The target is an ABM domain-containing protein, with this sequence: MIGVVATLKVQPAKAAEFEKVFLDLAAKVKANEPGCLVYQLTRSKTEEGVYKVLELYASMDALKHHGGTDYFKAAGAAMGPTMAGAPVIEYLDAVE

The starting binder is a nanobody, numbered sequentially rather than by an antibody scheme: QVQLVESGGGVVQPGRSLRLSCAASGFSISDNDTGWYRQAPGKQRELVASILMVGDIPNYADSVKGRFTISRDNSKNTMYLQMNSLKPEDTAVYYCAKLASYGDDDYAEYWGQGTQVTVSS

Predicted complex (target, then binder):
Amino acid sequence: MIGVVATLKVQPAKAAEFEKVFLDLAAKVKANEPGCLVYQLTRSKTEEGVYKVLELYASMDALKHHGGTDYFKAAGAAMGPTMAGAPVIEYLDAVE
Amino acid sequence: QVQLVESGGGVVQPGRSLRLSCAASGFSISDNDTGWYRQAPGKQRELVASILMVGDIPNYADSVKGRFTISRDNSKNTMYLQMNSLKPEDTAVYYCAKLASYGDDDYAEYWGQGTQVTVSS
């Protein structure tokens, strides 16, 4: 299993817009991607506008599939104007 | 086992172009975030361009946007940097890298030995 932690930096004034777009994306991921086991948006308790997305995929192919979906691309385009900086993405191996 | 071998550096005049190549072995470039860094004399190493494996999305430093293009040939396990409209400020050793994380982080897991690019009049 492949873990992912994505840190997203959002303009604080646009946080509600960002969250709406992301939660619509998350619903589509959960409905259409059986290989995505966890897909959870979280807010930082200490840094305004900072979010962590907690993700778990059954395989590398499942992770690559996620990145290729039309709704992932659409969500990326819709979220772009709300961003305050580049994302930071960390890949993790599941301990089993 | 992991190796990254840069080539294509050289000495060129301002306004000219160079294409750098990075031959990878021991890992698949399509399964990893990869990028190009550079280090000018007396300066810190900086990210120039990267490709996110999820979506195959390129990213560029502001100083090179519109002039540099990153690409990959997955069948050859090779990454490229097309550098157009070169400026003296682009003079540096260029490194390709396998990234441990993507973004503004300096977490390159592995890099090559580098290739020198010199832009001088």
């Amino acid at each position: 299993m492949i873990g992912v932690v994505a840190t997203l930096k959002v303009q604080p004034a646009k946080a509600a817009e960002f969250e709406k777009v992301f939660l619509d994306l998350a619903a589509k991921v959960k409905a259409n991607e059986p290989g995505c086991l966890v897909y959870q948006l979280t807010r930082s308790k200490t840094e305004e506008g900072v979010y962590k997305v907690l993700e778990l995929y059954a395989s590398m192919d499942a992770l690559k599939h996620h990145g290729g979906t039309d709704y992932f691309k659409a969500a990326g385009a819709a979220m772009g104007p709300t961003m305050a900086g580049a994302p930071v993405i960390e890949y993790l191996d599941a301990v089993e | 086992q992991v190796q990254l071998v840069e080539s294509g550096g050289g000495v060129v005049q301002p306004g000219r172009s160079l294409r750098l190549s990075c031959a990878a072995s021991g890992f698949s470039i399509s399964d990893n975030d990869t990028g190009w860094y550079r280090q000018a004399p007396g300066k810190q190493r900086e990210l120039v361009a990267s490709i996110l494996m999820v979506g195959d999305i390129p990213n560029y430093a502001d100083s090179v946007k519109g002039r540099f293009t990153i690409s990959r040939d997955n069948s050859k396990n090779t990454m490229y940097l097309q550098m157009n409209s070169l400026k003296p400020e682009d003079t540096a050793v260029y490194y390709c890298a396998k990234l441990a994380s993507y973004g503004d982080d300096d977490y390159a897991e592995y890099w090559g030995q580098g290739t020198q690019v010199t832009v001088s009049s």

Every structure and effect on binding described here is computed, not measured.

## Design 1: position 105

The binder's D105, in CDR3, has no stable contact with the target. What follows from mutating D to R at position 105?

The design ranks higher and becomes the template, the best design so far and the basis for further mutations. R105 only grazes target V88. Nearby, binder S101 gains a hydrogen bond to the backbone of target I89, while binder Y102 loses its backbone hydrogen bond and packing with that residue. The benefit may come from altered loop shape or charge, since arginine's own contact explains little.

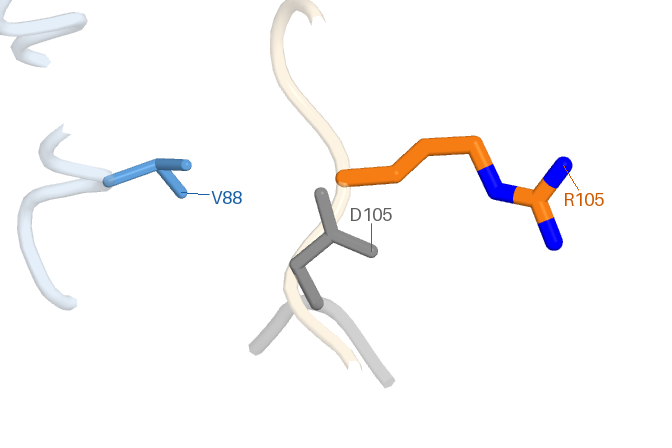
D to R at position 105, with the old side chain in gray, the new one in orange and target V88 in blue. The close-ups each come from a single predicted structure, whose polar contacts are dashed; the description keeps to bonds found in a majority of the models.

## Design 2: position 101

Binder S101 now hydrogen-bonds to the backbone of target I89 and rests against target E90. How does S to A at position 101 fare?

It comes out behind in the prediction, so the template keeps serine. Alanine has no hydroxyl to offer the target backbone and only brushes E90. Losing that hydrogen bond is a likely cost in this template.

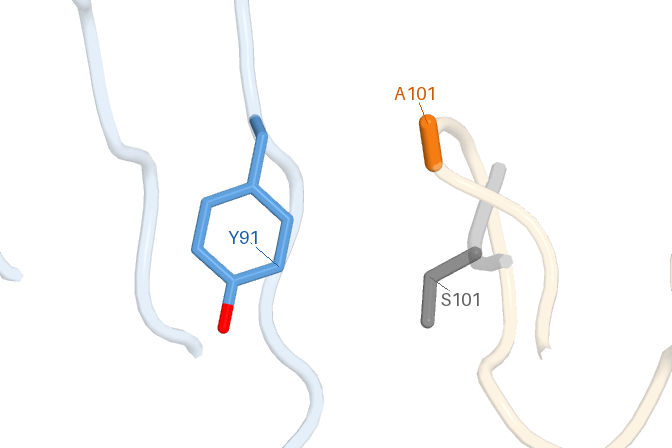
S to A at position 101 with target Y91, the old binder overlaid on the new pose.

## Design 3: position 103

The backbone of binder G103, also in CDR3, forms a hydrogen bond with target E90. What does G to E at position 103 do?

The mutation is predicted to be deleterious and is dropped. E103 finds no lasting partner, and binder S101 loses its bond to target I89, although binder Y102 gains packing against E90. Glutamate may be repelled by the acidic E90, or the loop may need glycine's flexibility.

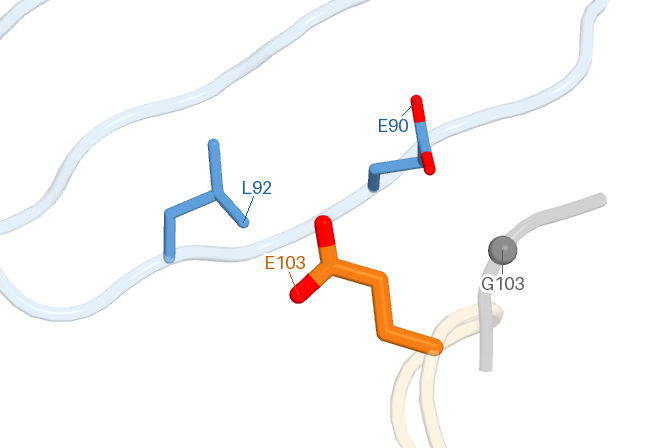
G to E at position 103 with target E90 and L92, the old binder overlaid on the new pose.

## Design 4: position 101

S to H at position 101 puts a polar ring where serine meets the target's I89 backbone and E90. Where does this design rank?

It ranks lower, and the template stands. Histidine keeps the hydrogen bond and lies against target I89, E90 and Y91, so the contacts alone do not explain the loss. The ring may be awkward to fit so close to the target strand.

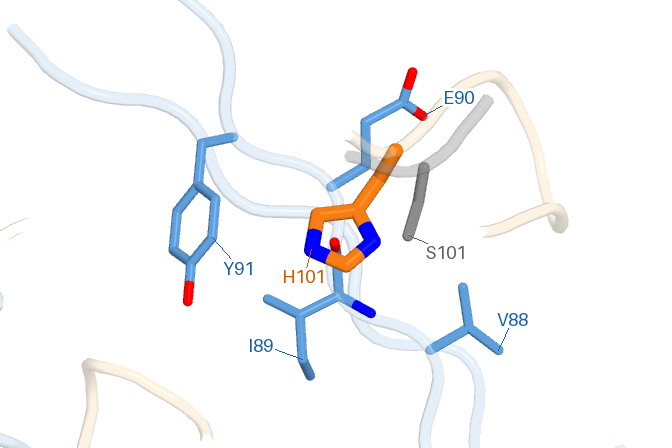
S to H at position 101, beside target V88, I89, E90 and Y91.

## Design 5: positions 101 and 105

Binder S101 contacts target I89 and E90, while binder R105 just reaches target V88. What happens with S to W at position 101 together with R to M at position 105?

This design is predicted to bind worse, and neither mutation is kept. W101 loses the hydrogen bond and only skims I89 and E90, while M105 stays at the fringe of V88. Tryptophan's bulk is a plausible cause, but the two effects cannot be separated.

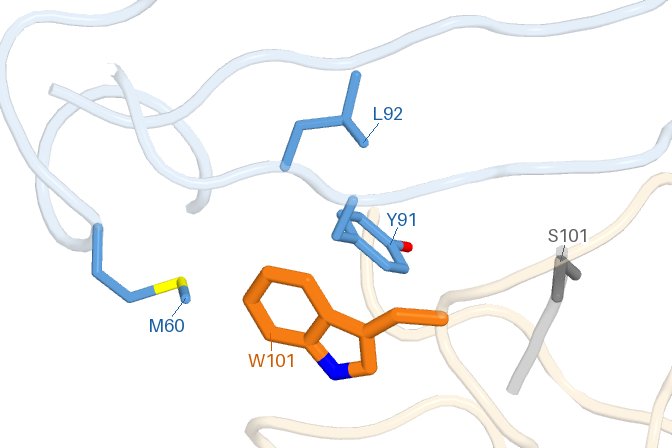
S to W at position 101 with target M60, Y91 and L92, the old binder overlaid on the new pose.

## Design 6: position 53

In CDR2, binder M53 sits against the target's helical M60 and L63 and its strand residue Y91. What is the effect of M to F at position 53?

Phenylalanine comes out ahead in the prediction and enters the template. It keeps those partners and adds target K64, although binder V54 loses touch with target F72. A rigid aromatic ring probably fills this largely hydrophobic patch better than flexible methionine, and lysine's long carbon chain offers further surface.

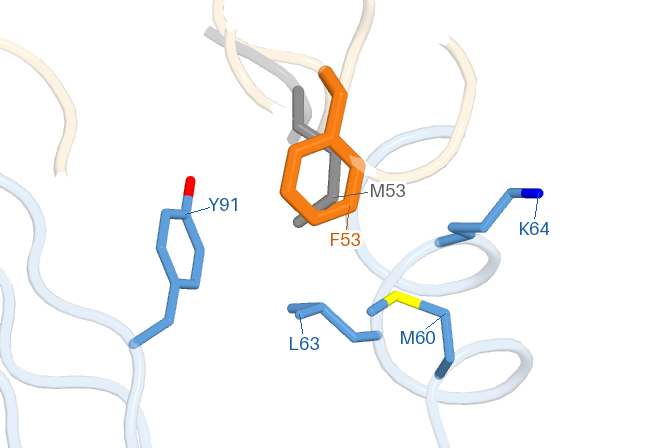
M to F at position 53, among target M60, L63, K64 and Y91.

## Design 7: position 55

Binder G55, in CDR2, makes glancing contact with G67 in a target helix. How does the prediction respond to G to N at position 55?

The design ranks far lower, so glycine stays. No reliable bound arrangement emerges, which leaves no new contacts to interpret. Two facing glycines let backbones approach closely, and there may be no room for a side chain.

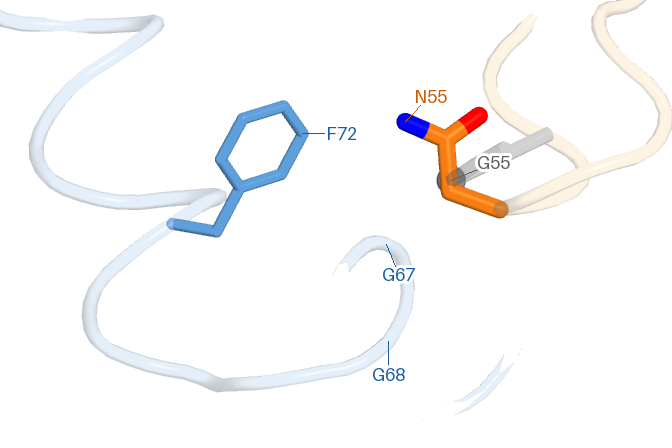
G to N at position 55, near target G67, G68 and F72.

## Design 8: position 52

Binder L52, in CDR2, leans on target I89. What comes of L to F at position 52?

The mutation is predicted to be neutral, and the template retains leucine. F52 touches target P87 as well as I89, and binder D104 gains a hydrogen bond to target T7 and a salt bridge with target K52. These additions bring no clear advantage, suggesting that either hydrophobic side chain is adequate.

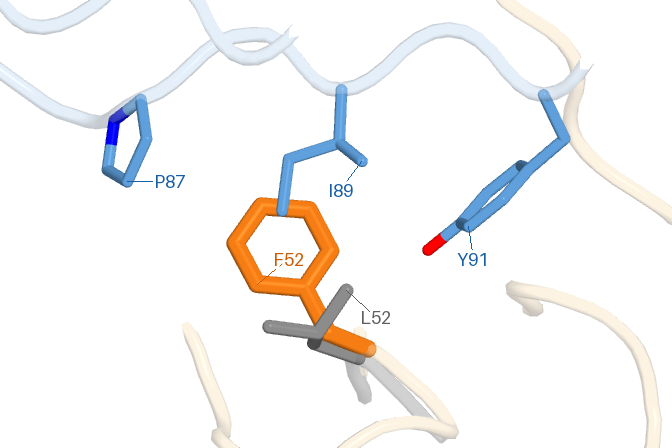
L to F at position 52, beside target P87, I89 and Y91.

## Design 9: position 33

In CDR1, binder D33 both hydrogen-bonds to target Y91 and lies against it. How does D to G at position 33 compare with the template?

It falls far behind in the prediction and is discarded. The binder can no longer be placed confidently on the target. A carboxylate is a good acceptor for a tyrosine hydroxyl, so removing it may take away an anchor, and glycine may also loosen the loop.

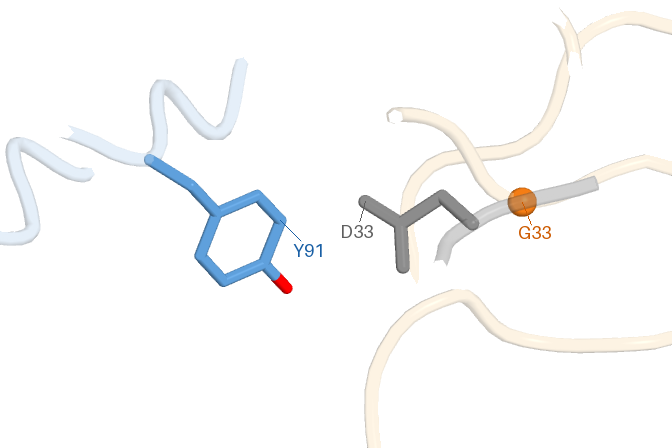
D to G at position 33, next to target Y91.

## Design 10: position 53

Binder F53 nestles among target M60, L63, K64 and Y91. What does F to R at position 53 bring?

Predicted binding is far worse, and phenylalanine remains. The modelled complex is too uncertain to show new contacts. Arginine would bring a positive charge into a mostly nonpolar patch beside the positive K64, which is a likely reason for the loss.

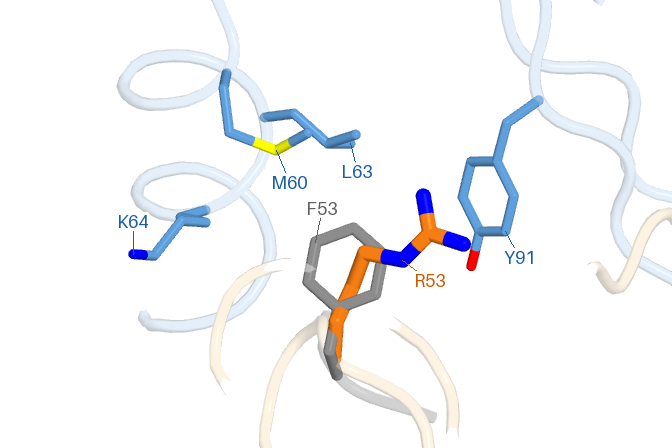
F to R at position 53 with target M60, L63, K64 and Y91, the variant overlaid on the earlier design's pose.

## Design 11: position 101

In the present template, which carries F53, binder S101 rests against target E90 without a hydrogen bond to target I89. How does S to A at position 101 fare in this setting?

It ranks higher, and alanine joins the template. A101 preserves the packing against E90. In design 2 the same mutation removes a hydrogen bond, whereas here it may simply spare the cost of burying an unpaired hydroxyl. A mutation's effect can thus depend on the rest of the binder.

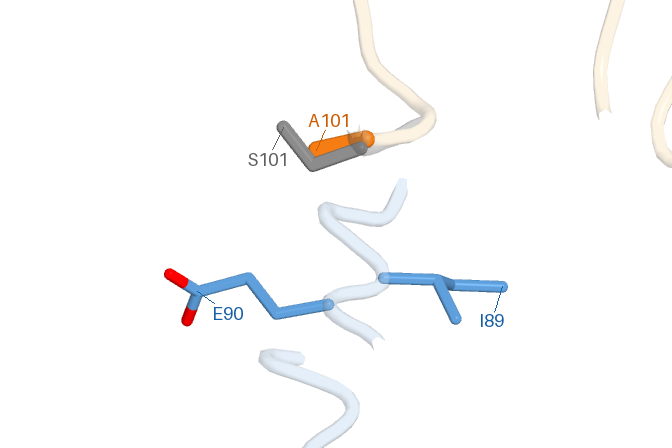
S to A at position 101, beside target I89 and E90.

## Design 12: position 31

Binder D31, in CDR1, forms a salt bridge with target K64 and touches target M60. What is the result of D to M at position 31?

The mutation is predicted to be strongly deleterious and is not kept. Methionine lies against M60 and K64 but cannot pair with lysine's charge, and binder F53 loses contact with target L63 and K64. The salt bridge probably both attracts the helix and helps seat it against F53.

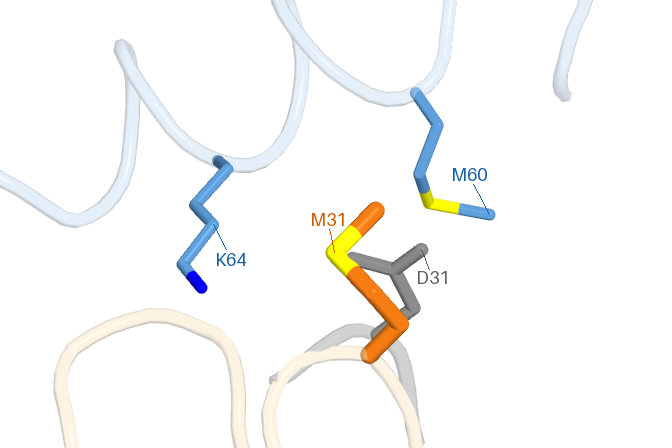
D to M at position 31, next to target M60 and K64.

## Design 13: position 33

D to Y at position 33 exchanges the aspartate that hydrogen-bonds to target Y91 for an aromatic ring with a hydroxyl. Where does that leave the design?

It ranks far below the template, which keeps D33. No trustworthy model of the complex results. Tyrosine can form hydrogen bonds, but its hydroxyl sits much farther from the backbone, so it probably cannot reproduce aspartate's geometry.

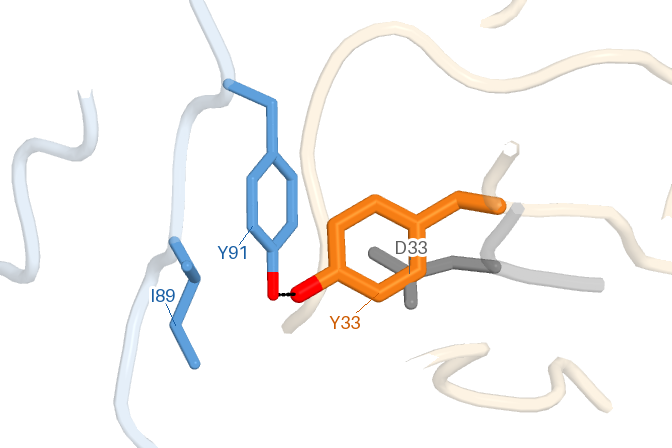
D to Y at position 33, near target I89 and Y91.

## Design 14: positions 102 and 106

In the current template, binder Y102 again lies against target I89 and shares a backbone hydrogen bond with it, while binder D106 has no regular partner. What happens with Y to R at position 102 plus D to I at position 106?

The pair is predicted to be beneficial, and both pass into the template. R102 gives up the I89 contacts and only brushes target E90, while I106 settles against target V88. Binder N59 gains contact with target A86, and binder D31 loses its packing with target M60. New hydrophobic contact and a less negative CDR3 near E90 could each help, but neither mutation can be credited alone.

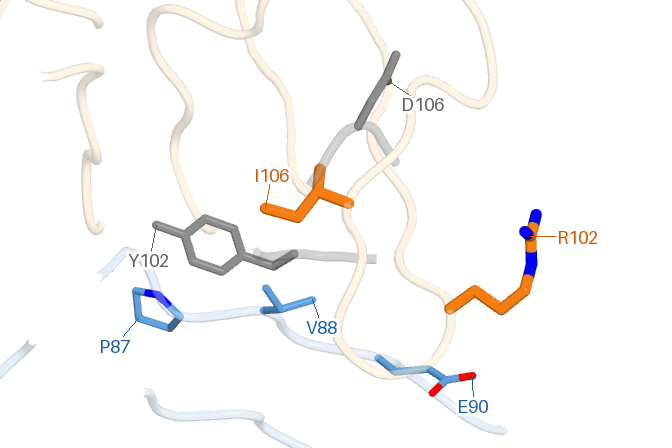
Y to R at position 102 and D to I at position 106 with target P87, V88 and E90, the old binder overlaid on the new pose.

## Design 15: position 33

Binder D33 still holds target Y91 through a hydrogen bond and packing. What does D to A at position 33 do in this template?

The design is predicted to bind far worse and is set aside. Its placement on the target is uncertain. Alanine is neither as flexible as glycine nor as bulky as tyrosine, so the simplest explanation for all three results is the loss of aspartate's short, charged hydrogen-bond acceptor.

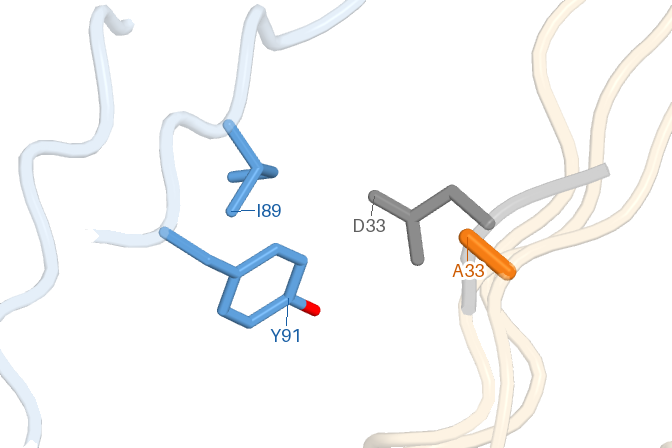
D to A at position 33, near target I89 and Y91.

## Design 16: position 53

Binder F53 now contacts target M60, K64 and Y91. How does F to L at position 53 compare?

Leucine comes out behind in the prediction, leaving the template unchanged. It reaches the same target residues, but neighboring contacts shift: binder D31 gains target M60, binder V54 gains target F72, and binder L52 loses target I89. The smaller, branched side chain probably fills the patch less fully than a flat ring.

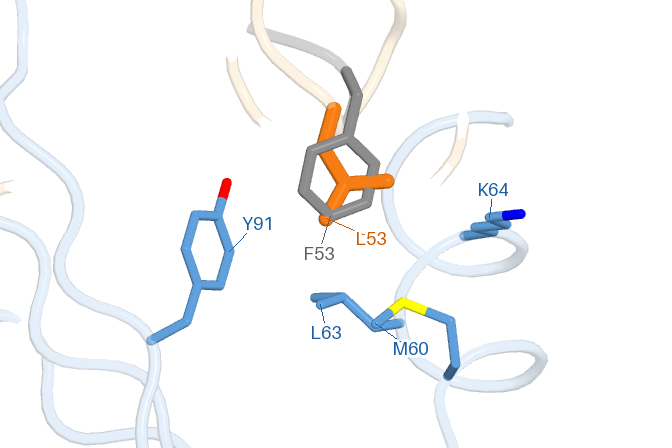
F to L at position 53, among target M60, L63, K64 and Y91.

## Design 17: position 53

F to W at position 53 enlarges the ring that meets target M60, K64 and Y91. What is the predicted effect?

The design ranks lower, so F53 is retained. Tryptophan keeps those partners, reaches target L63 and adds a hydrogen bond to Y91. These contacts do not account for the drop, though fitting the larger ring may introduce strain.

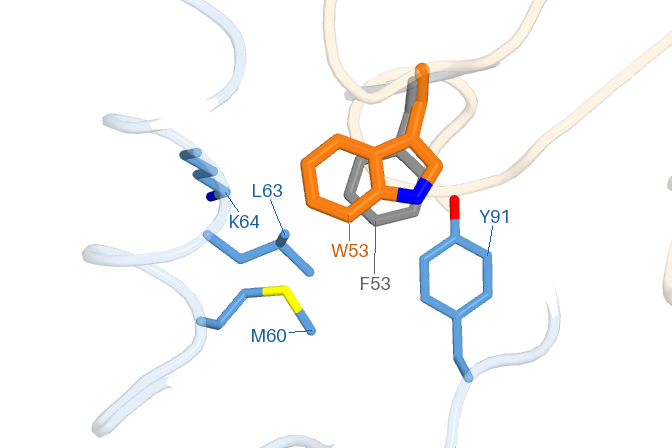
F to W at position 53, among target M60, L63, K64 and Y91.

## Design 18: position 105

Binder R105 remains in only marginal contact with target V88. What follows from R to V at position 105?

The two designs rank about level, and the template keeps arginine. Valine likewise only grazes V88. Since an uncharged residue serves as well here, the gain in design 1 may owe more to removing aspartate than to adding arginine.

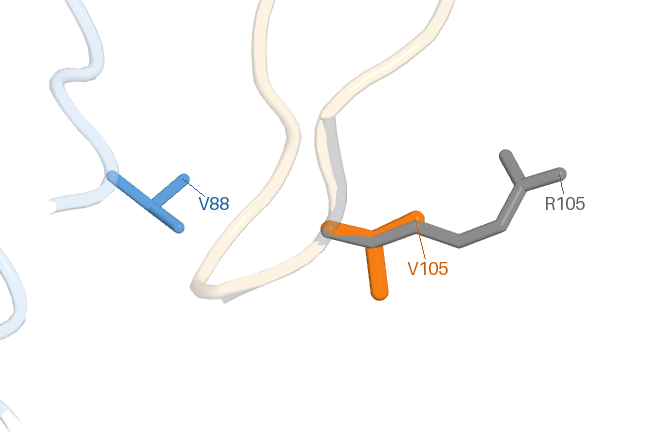
R to V at position 105, beside target V88.

## What this target wants from a binder

The best design overall is design 14, which ranks far above the start and has a confidently predicted interface. It carries M to F at position 53, S to A at position 101, Y to R at position 102, D to R at position 105 and D to I at position 106.

Its sequence is: QVQLVESGGGVVQPGRSLRLSCAASGFSISDNDTGWYRQAPGKQRELVASILFVGDIPNYADSVKGRFTISRDNSKNTMYLQMNSLKPEDTAVYYCAKLAARGDRIYAEYWGQGTQVTVSS

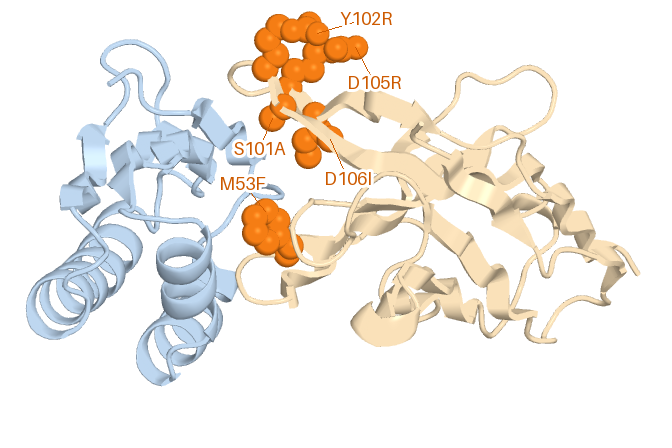
The whole final complex, with the target in pale blue, the binder in pale orange and side chains that differ from the start as orange spheres.

The predictions favor two aspartates in the binder's CDR1: D31 for a salt bridge with target K64, and D33 for a hydrogen bond with target Y91. Every replacement tried at either position carries a large predicted cost.

In CDR2, they favor hydrophobic side chains centered on F53, which suits the target's M60, K64 and Y91 patch better than methionine, leucine or tryptophan. Binder position 52 accepts leucine or phenylalanine against target I89, while binder V54 and I57 extend the modelled packing to target L63 and F72.

In CDR3, they favor small residues beside target E90: glycine at position 103, and alanine or serine at position 101, apparently depending on whether serine finds a hydrogen bond. Binder R102 and I106 are favored as a pair, with isoleucine against target V88, and position 105 takes arginine or valine about equally well.

The choices to avoid, on these predictions, are arginine at binder position 53, asparagine in place of G55, large rings at 101, and acidic side chains at 103 or 105. Extra contacts alone are no sure guide to a higher rank.